User: What surface does this antibody Fv cover on its target, a chromosomal replication initiator DnaA C-terminal domain-containing protein from a Desulfobacteraceae bacterium?

Target: MKTALADQGIDLQRVIDLAADLMSMPRERMVGSGKSADQVKARHLICYWGTTQPGMTMTGVASALRISVPTASVAAKRGEQIALERGYLLIDLLNINI

Starting Fv: VH: EVQLQESGPSLVKPSQTLSLTCSVTGVSTTYVLWNWIRKFPGNKFEYMGYIDFDGDTSYNPSLKSRISFTRDTSKNQFYLKLNSVTTEDTATYYCAILSKPIWGAGTTVTVSS VL: DVVMTQSPVSLPVSLGDQASISCRSSQSKTSSRSAALRHWFLQKPGQSPKLLIYKLSKRASGVPDRFSGSGSGTDFTFKISRVEAEDLGVYFCFQETWSSITFGGGTKLEIK

In silico complex, binder last:
């Protein structure tokens, strides 16, 4: 049974799926060492959205993406800037896709 | 308050390069995604692409052999070049920051002999 | 190669009528999914585009509540509950993804 927050669609797998859909990529491209500008920016968004949600941890996000925790922390700061510029609030994206 | 203003020639001859400038005022942040959009006669809009703060670009595939975007962040300006224009490139050209959103007033470019 | 199909092309109405405009994206069959932001704007002659509805259903600042948006999947709809004279003009939908924006062909709202 998902918590009330997870029932709003903010678990990490949903966050990864949203980022992959936005970038028109397979979700497998979200993991690991891919270096295209779009792959890097997608992982930055995932790190940002993942670390602002009560049910997710930096360690969990880093593990799912197969990156180090320090890398995920740096990525999250850049992801915030991208999300602000693009108007990508996680709750808005989840509502649009429900 | 953020404002965008397009500038450049109103008339360009076929086969020439169209060069446009978007000037931005009132920006308090360096992290801006700059979009170019054009409107053809007959109310048809076409997205041309963007350049972001990192200098990464994305171009409409229909234009990507002829178009390039550059920027000068010290002047708060970004630039469009469209090579080898034809009469089909006659349009009103807009720059925009779509996250706010803010559109420029538009500049009309006619491609004619 | 996303195509936005907007209908109708022309929408004659009487003042006070409800108006409804629809858009459909072709993208759902080309592997791009429904993760897209969808918006509506109005353009009057000689003016810059004016955003009315963003992110499917949110009204932009200063837009009256007689304007609304809704949709699911690749279909989305814009409505005016009671048309006023100031609402006349050409309405456009558009969809944005990370690297692409696609516009509908426009709907001219006019008095019959």
């Amino acid at each position: 049974m998902k918590t009330a927050l997870a029932d709003q669609g903010i678990d990490l797998q949903r966050v990864i799926d949203l980022a992959a859909d936005l970038m028109s990529m397979p979700r497998e491209r979200m993991v690991g060492s891919g270096k295209s500008a779009d792959q890097v920016k997608a992982r930055h968004l995932i790190c940002y959205w993942g670390t602002t949600q009560p049910g997710m941890t930096m360690t969990g996000v880093a593990s799912a993406l197969r990156i180090s925790v320090p890398t995920a922390s740096v990525a999250a700061k850049r992801g915030e800037q991208i999300a602000l510029e693009r108007g990508y609030l996680l709750i808005d994206l989840l509502n649009i896709n429900i | 308050e953020v404002q965008l203003q397009e500038s450049g020639p109103s008339l360009v001859k076929p086969s020439q390069t169209l060069s446009l400038t978007c000037s931005v005022t009132g920006v308090s942040t360096t992290y801006v995604l700059w979009n170019w959009i054009r409107k053809f006669p007959g109310n048809k809009f076409e997205y041309m692409g963007y350049i972001d703060f990192d200098g990464d670009t994305s171009y409409n595939p229909s234009l990507k052999s002829r178009i390039s975007f550059t920027r000068d962040t010290s002047k708060n300006q970004f630039y469009l070049k469209l090579n080898s224009v034809t009469t089909e490139d006659t349009a009103t050209y807009y720059c925009a920051i779509l996250s706010k959103p803010i559109w420029g007033a538009g500049t009309t470019v006619t491609v004619s002999s | 190669d996303v195509v936005m199909t907007q209908s109708p092309v022309s929408l004659p109405v009487s003042l006070g009528d409800q108006a409804s405009i629809s858009c459909r994206s072709s993208q759902s069959k080309t592997s791009s999914r429904s993760a897209a932001l969808r918006h509506w704007f109005l353009q009057k002659p000689g003016q810059s585009p004016k955003l009315l509805i963003y992110k499917l259903s949110k009204r932009a600042s200063g837009v009256p509540d007689r304007f609304s948006g809704s949709g699911s999947g690749t279909d989305f709809t814009f409505k005016i509950s009671r048309v006023e004279a100031e609402d006349l003009g050409v309405y456009f939908c558009f969809q944005e993804t990370w690297s692409s924006i696609t516009f509908g062909g426009g709907t001219k709202l006019e008095i019959k």

Reply: A mostly helical one. The heavy chain meets the target's Lys41, Arg78, Glu85 and Arg86, while the light chain covers its hydrophobic Leu22, Met23, Tyr88 and Leu93, flanked by Asp21 and Asp92. Numbering is sequential along each chain. All structures and binding outcomes here are computer predictions, not measurements.

User: Take heavy-chain Tyr50Glu and Asp54Gln with light-chain Trp98Tyr. Originally these hydrogen-bond to target Arg86, pair with Arg78 and nestle between Met23 and Ile82, respectively.

Reply: The mutant scores level with the starting design, which stays. Heavy-chain Glu50 gains a salt bridge to Arg86, perhaps offsetting the lost Arg78 pairing. Light-chain Tyr98 keeps the packing without tryptophan's hydrogen bonds.

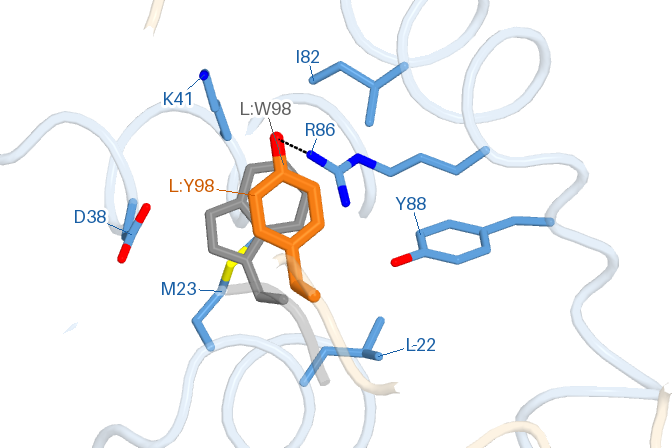
Light-chain Trp98Tyr near target Met23, Ile82 and Tyr88, with old side chain gray, new orange and target residues blue. Each close-up shows one of several predicted models, with close polar atoms joined by dashes; the description keeps to bonds found in a majority of the models.

User: And light-chain Trp98Tyr with heavy-chain Leu33Lys and Asp56Pro? The latter two rest on target Glu85 and Arg86, and pair with Lys41, respectively.

Reply: The modelled interface deteriorates. Heavy-chain Lys33 brings positive charge beside Arg86, and salt bridges to Lys41 and Arg78 disappear, all plausible costs.

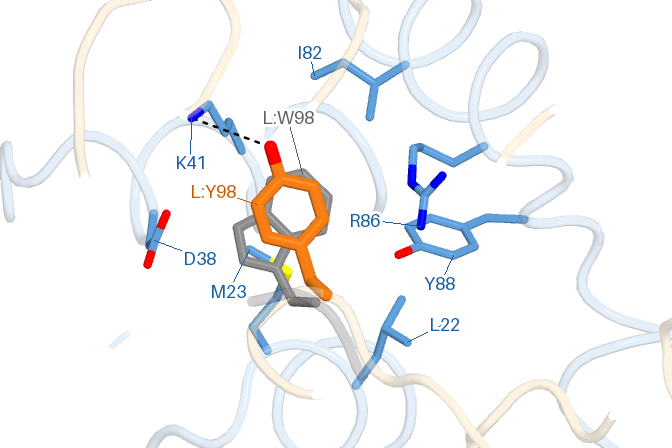
Light-chain Trp98Tyr near target Leu22, Met23 and Tyr88.

User: What about heavy-chain Val32Asn and Asp56Ile with light-chain Ala36Leu? The aspartate pairs with target Lys41; the others graze Glu85 and Ile96.

Reply: This is far less likely to bind, by the model, which cannot place it reliably. Losing the aspartate may contribute, but no contacts are available to check.

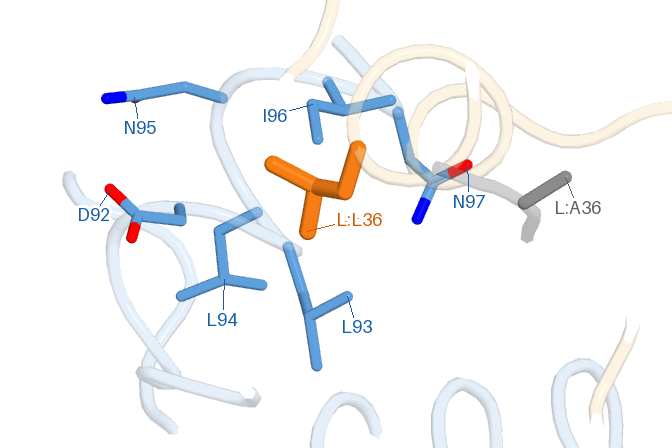
Light-chain Ala36Leu, overlaid on the earlier pose near target Leu93 and Ile96.

User: Suppose heavy-chain Leu33Lys joins Ser99Arg? Both original residues touch target Arg86, and the serine hydrogen-bonds to Glu85's backbone.

Reply: That is expected to reduce affinity sharply, and no dependable pose emerges. Two added positive charges may be repelled by Arg86.

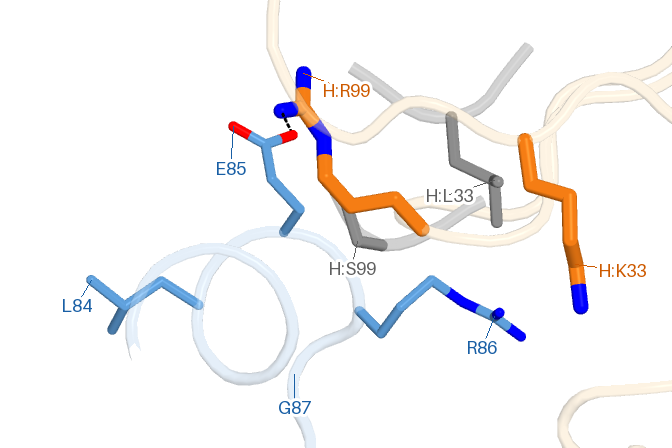
Heavy-chain Ser99Arg and Leu33Lys near target Glu85 and Arg86.

User: How about heavy-chain Tyr50Glu with light-chain Ser34Thr? The tyrosine hydrogen-bonds to target Arg86; the serine brushes Asn97.

Reply: The modelled interface improves, making this the best design so far. Heavy-chain Glu50 pairs with Arg86, light-chain Thr34 hydrogen-bonds to Asp21 and Asn95, and its neighbours reach Leu18 and Leu93. Either mutation could be responsible.

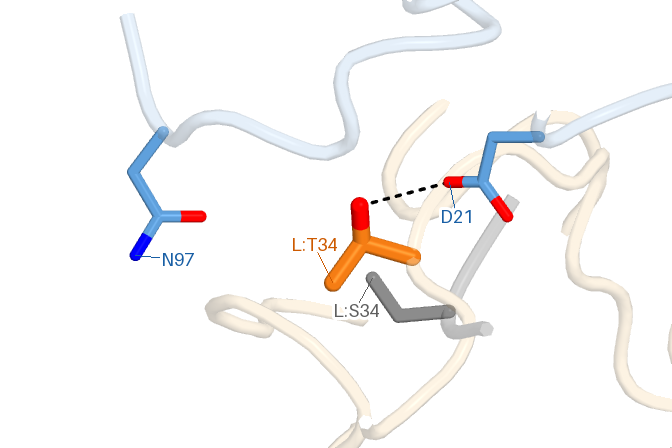
Light-chain Ser34Thr near target Asp21 and Asn97.

User: From there, heavy-chain Asp52Gln and light-chain Leu37Lys? The aspartate pairs with target Lys41; the leucine lies against Tyr88, Asp92 and Leu93.

Reply: It scores far below the best design so far, with no trustworthy pose. Removing a salt bridge and putting charge against hydrophobic residues could both hurt.

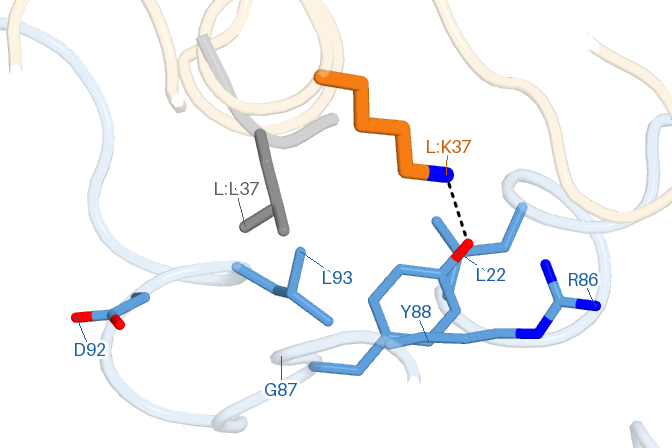
Light-chain Leu37Lys near target Tyr88, Asp92 and Leu93.

User: Consider heavy-chain Glu50Tyr and Phe53Ser with light-chain Ser32Leu. The glutamate pairs with target Arg86, the phenylalanine covers Gln81 and Glu85, and the serine has no lasting contact.

Reply: This is expected to be a stronger binder and becomes the best design so far, retaining light-chain Thr34. The pose shifts, and light-chain Leu32 settles against Leu18, Asp21, Leu22 and Leu93. Heavy-chain Ser53 hydrogen-bonds to Glu85, and the restored Tyr50 to Arg86. Burying leucine among leucines probably helps, though its effect isn't isolated.

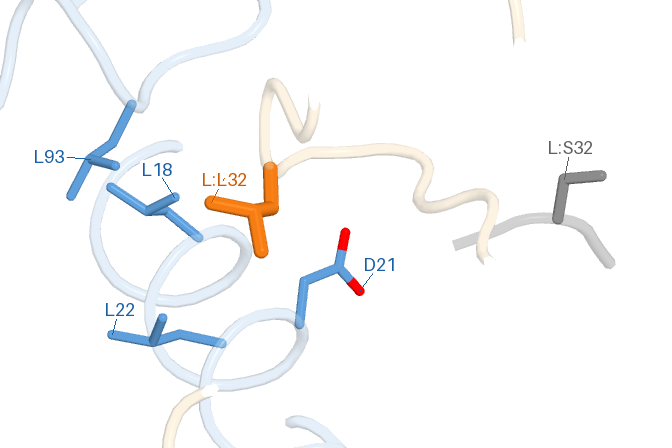
Light-chain Ser32Leu near target Leu18, Leu22 and Leu93, with the old binder overlaid on the new pose.

User: What of heavy-chain Tyr31Ser with light-chain Leu32Tyr and Arg33Lys? These currently touch target Gln81, the leucine cluster, and Asp92, Leu93 and Asn95, respectively.

Reply: Predicted affinity is about unchanged, so none is kept. In a shifted pose, light-chain Tyr32 moves to Ser24, Met25 and Pro26, and Lys33 to Asp21, while heavy-chain Ser31 bonds to Gln81 through its backbone. The new contacts may replace the old.

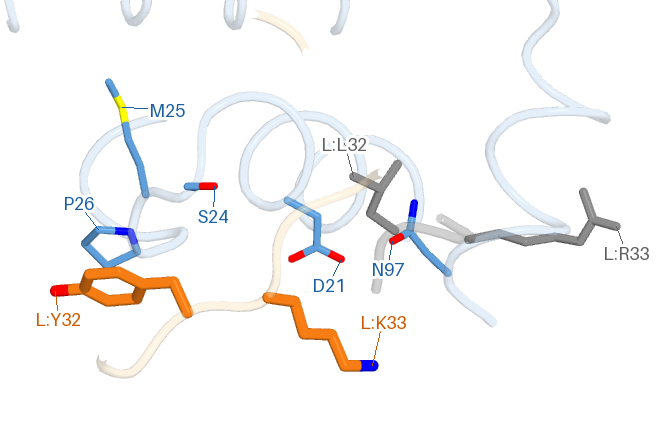
Light-chain Leu32Tyr and Arg33Lys near target Asp21, Met25 and Pro26, with the old binder overlaid on the new pose.

User: And light-chain Leu32Tyr, at that same cluster, with heavy-chain Val32Tyr, where valine skims target Glu85?

Reply: The mutant scores about the same and isn't adopted. Heavy-chain Tyr32 remains peripheral. Light-chain Tyr32 again moves to Met25 and Pro26, and neighbouring Arg33 pairs with Asp21, possibly compensating.

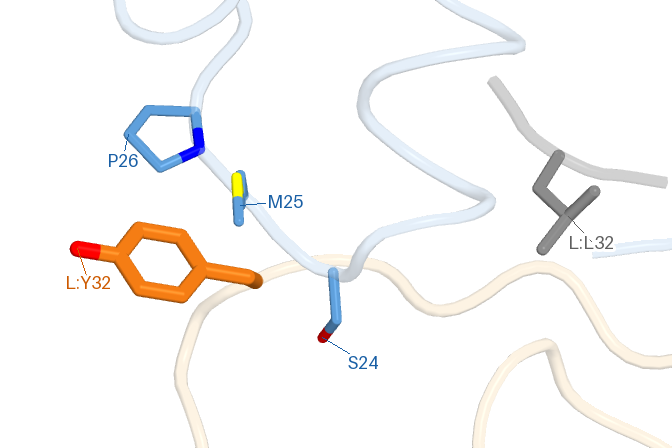
Light-chain Leu32Tyr near target Ser24, Met25 and Pro26, with the old binder overlaid on the new pose.

User: Try heavy-chain Asp54Phe with light-chain Arg33Lys and Leu37Gly. The aspartate bridges target Lys41 and Arg78; the other two touch Leu93.

Reply: It is about as likely to bind, by the model, so the best design so far stays. Both light-chain positions lose contact, but heavy-chain Phe54 lies against Lys41, Arg78, Gln81 and Ile82. Aromatic packing on long side chains may substitute for salt bridges.

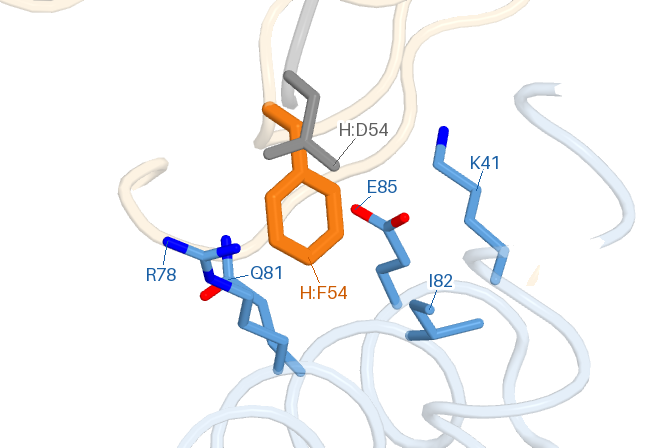
Heavy-chain Asp54Phe near target Lys41, Arg78, Gln81 and Ile82.

User: What happens with heavy-chain Asp52Arg and Ser99Val? The aspartate pairs with target Lys41, and the serine bonds to Glu85's backbone.

Reply: A weaker binder is expected. Heavy-chain Arg52 pairs with Glu85 but sits near positive Lys41, and Val99 touches Arg86 and Gly87 without a hydrogen bond. Heavy-chain Tyr50 and Ser53 lose theirs too, suggesting a disrupted polar network.

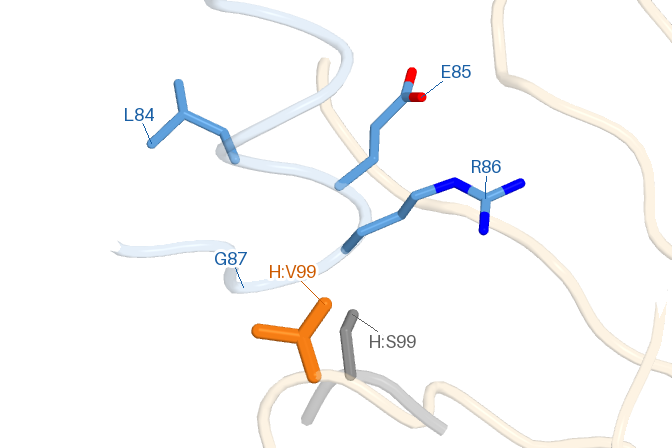
Heavy-chain Ser99Val near target Glu85, Arg86 and Gly87.

User: How about light-chain Thr30Glu and Ser31Arg, where both backbones bond to target Asp21 and Asn95?

Reply: The modelled interface holds steady, and neither is kept. Both lose stable contact while light-chain Leu32 reaches Met25 and Pro26, so this loop seems able to settle in several ways.

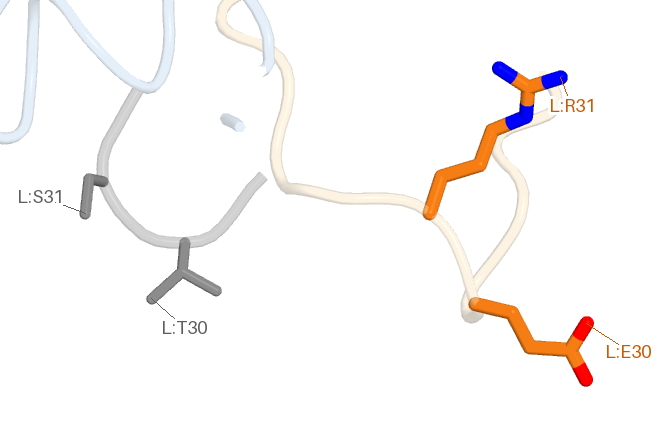
Light-chain Ser31Arg and Thr30Glu, with the old binder overlaid on the new pose and no target residue near enough to draw.

User: And heavy-chain Asp52Met and Ser53Trp with light-chain Thr30Leu? These presently bond to target Lys41, to Glu85, and to Asp21 and Asn95, respectively.

Reply: The mutant is far less likely to bind, by the model, and its placement is uncertain. Bulky hydrophobic groups probably suit the charged Lys41 and Glu85 region poorly.

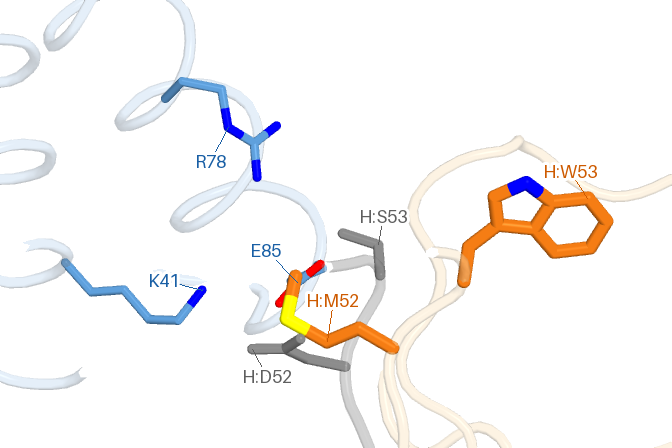
Heavy-chain Asp52Met and Ser53Trp, overlaid on the earlier pose near target Lys41, Arg78 and Glu85.

User: What about heavy-chain Asp56Tyr with light-chain Arg33Phe? The aspartate pairs with target Lys41; the arginine bonds to the backbones of Asp92 and Leu93.

Reply: It scores below the best design so far. Light-chain Phe33 moves to Leu18, Asp21 and Leu22. Heavy-chain Tyr56 hardly reaches Lys41, and Asp54 also releases it, a likely cost.

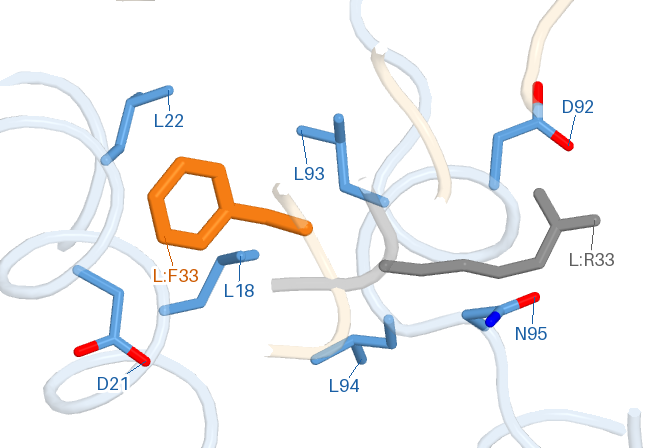
Light-chain Arg33Phe near target Leu18, Asp21 and Leu22.

User: Consider heavy-chain Tyr31Ser and Asp52Arg with light-chain Glu96Phe. These rest on target Gln81, pair with Lys41 and graze Tyr88, respectively.

Reply: The modelled interface deteriorates greatly. The pose shifts: light-chain Phe96 meets Arg86 and Tyr88, heavy-chain Ser31 only brushes Gln81, and Arg52 lands beside target Arg78. Charge reversal is again a suspect.

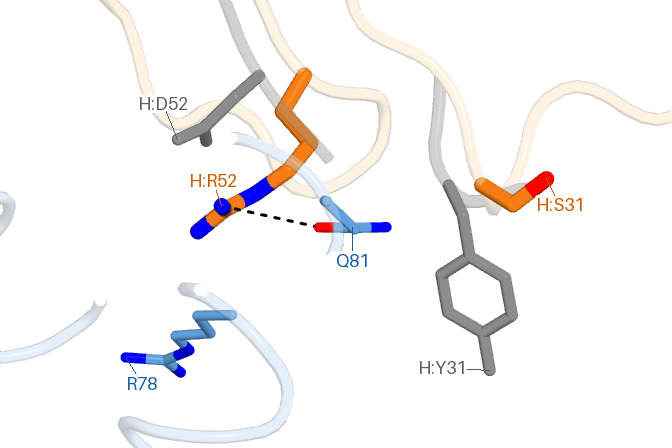
Heavy-chain Asp52Arg and Tyr31Ser near target Arg78 and Gln81, with the old binder overlaid on the new pose.

User: And heavy-chain Ser53Pro with light-chain Ser31Ile and Ala36Val? These contact target Glu85; Asp17, Asp21 and Asn95; and Asp92 and Leu93, respectively.

Reply: They are expected to reduce affinity. In a shifted pose, both replacements for serine lose contact, light-chain Val36 keeps only Leu93, and heavy-chain Tyr50 leaves Arg86. Lost hydrogen bonds may explain it.

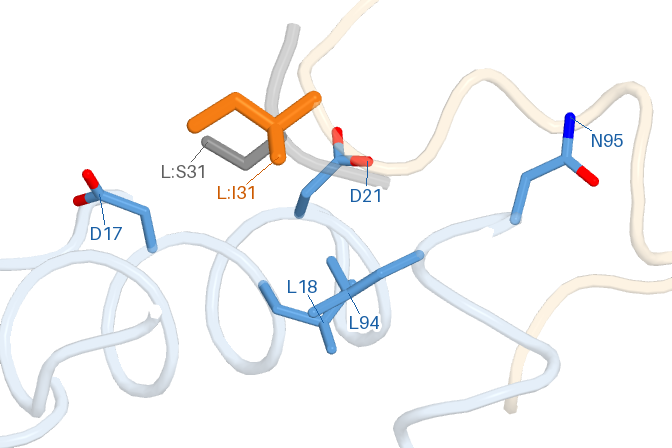
Light-chain Ser31Ile near target Asp17, Asp21 and Asn95.

User: What of heavy-chain Tyr31Ser and light-chain Leu32Tyr alone, at target Gln81 and the leucine cluster?

Reply: The mutant scores level and isn't kept. Heavy-chain Ser31 makes only glancing contact, and light-chain Tyr32 shifts to Met25 and Pro26. Light-chain Arg33 pairs with Asp21, but the earlier lysine version fares similarly, so that bridge seems dispensable.

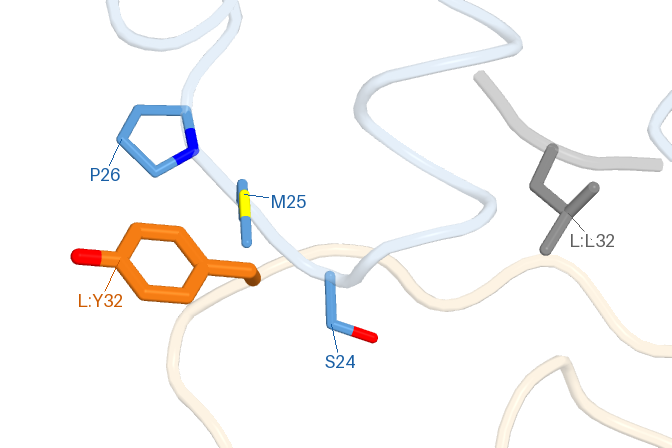
Light-chain Leu32Tyr near target Ser24, Met25 and Pro26, with the old binder overlaid on the new pose.

User: Which design comes out best?

Reply: The one carrying heavy-chain Phe53Ser and light-chain Ser32Leu and Ser34Thr. It scores far above the start, with a confidently predicted interface.

Final Fv: VH: EVQLQESGPSLVKPSQTLSLTCSVTGVSTTYVLWNWIRKFPGNKFEYMGYIDSDGDTSYNPSLKSRISFTRDTSKNQFYLKLNSVTTEDTATYYCAILSKPIWGAGTTVTVSS VL: DVVMTQSPVSLPVSLGDQASISCRSSQSKTSLRTAALRHWFLQKPGQSPKLLIYKLSKRASGVPDRFSGSGSGTDFTFKISRVEAEDLGVYFCFQETWSSITFGGGTKLEIK

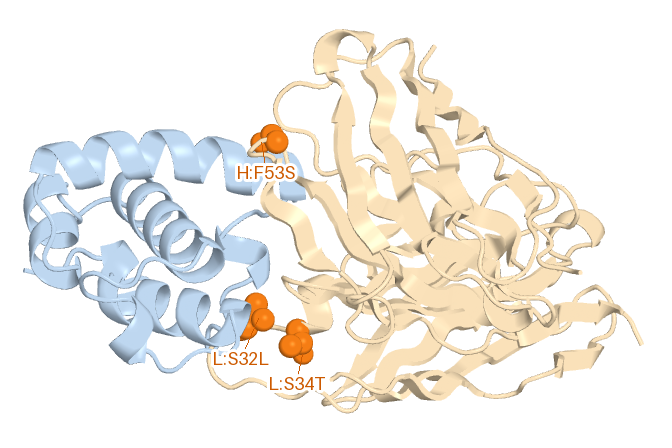
The final complex, with target pale blue, binder pale orange and side chains differing from the start as orange spheres.

User: What does this target want from a binder?

Reply: The predictions favor aspartates at heavy-chain 52 and 56 facing target Lys41. Every mutant replacing either scores lower, though always alongside other mutations. Around target Glu85 and Arg86, they favor heavy-chain Leu33 for packing and Tyr50, Ser53 and Ser99 for hydrogen bonds. Heavy-chain 54 appears more tolerant.

On the light chain, they favor an aromatic at 98 against target Met23 and Tyr88, Lys55 and Lys58 pairing with target Asp92 (both untested), and leucine or tyrosine at 32, covering the target's leucine cluster or Met25 and Pro26. They argue against adding positive charge near target Lys41, Arg78 or Arg86, and against stripping the hydrogen bonds around Glu85.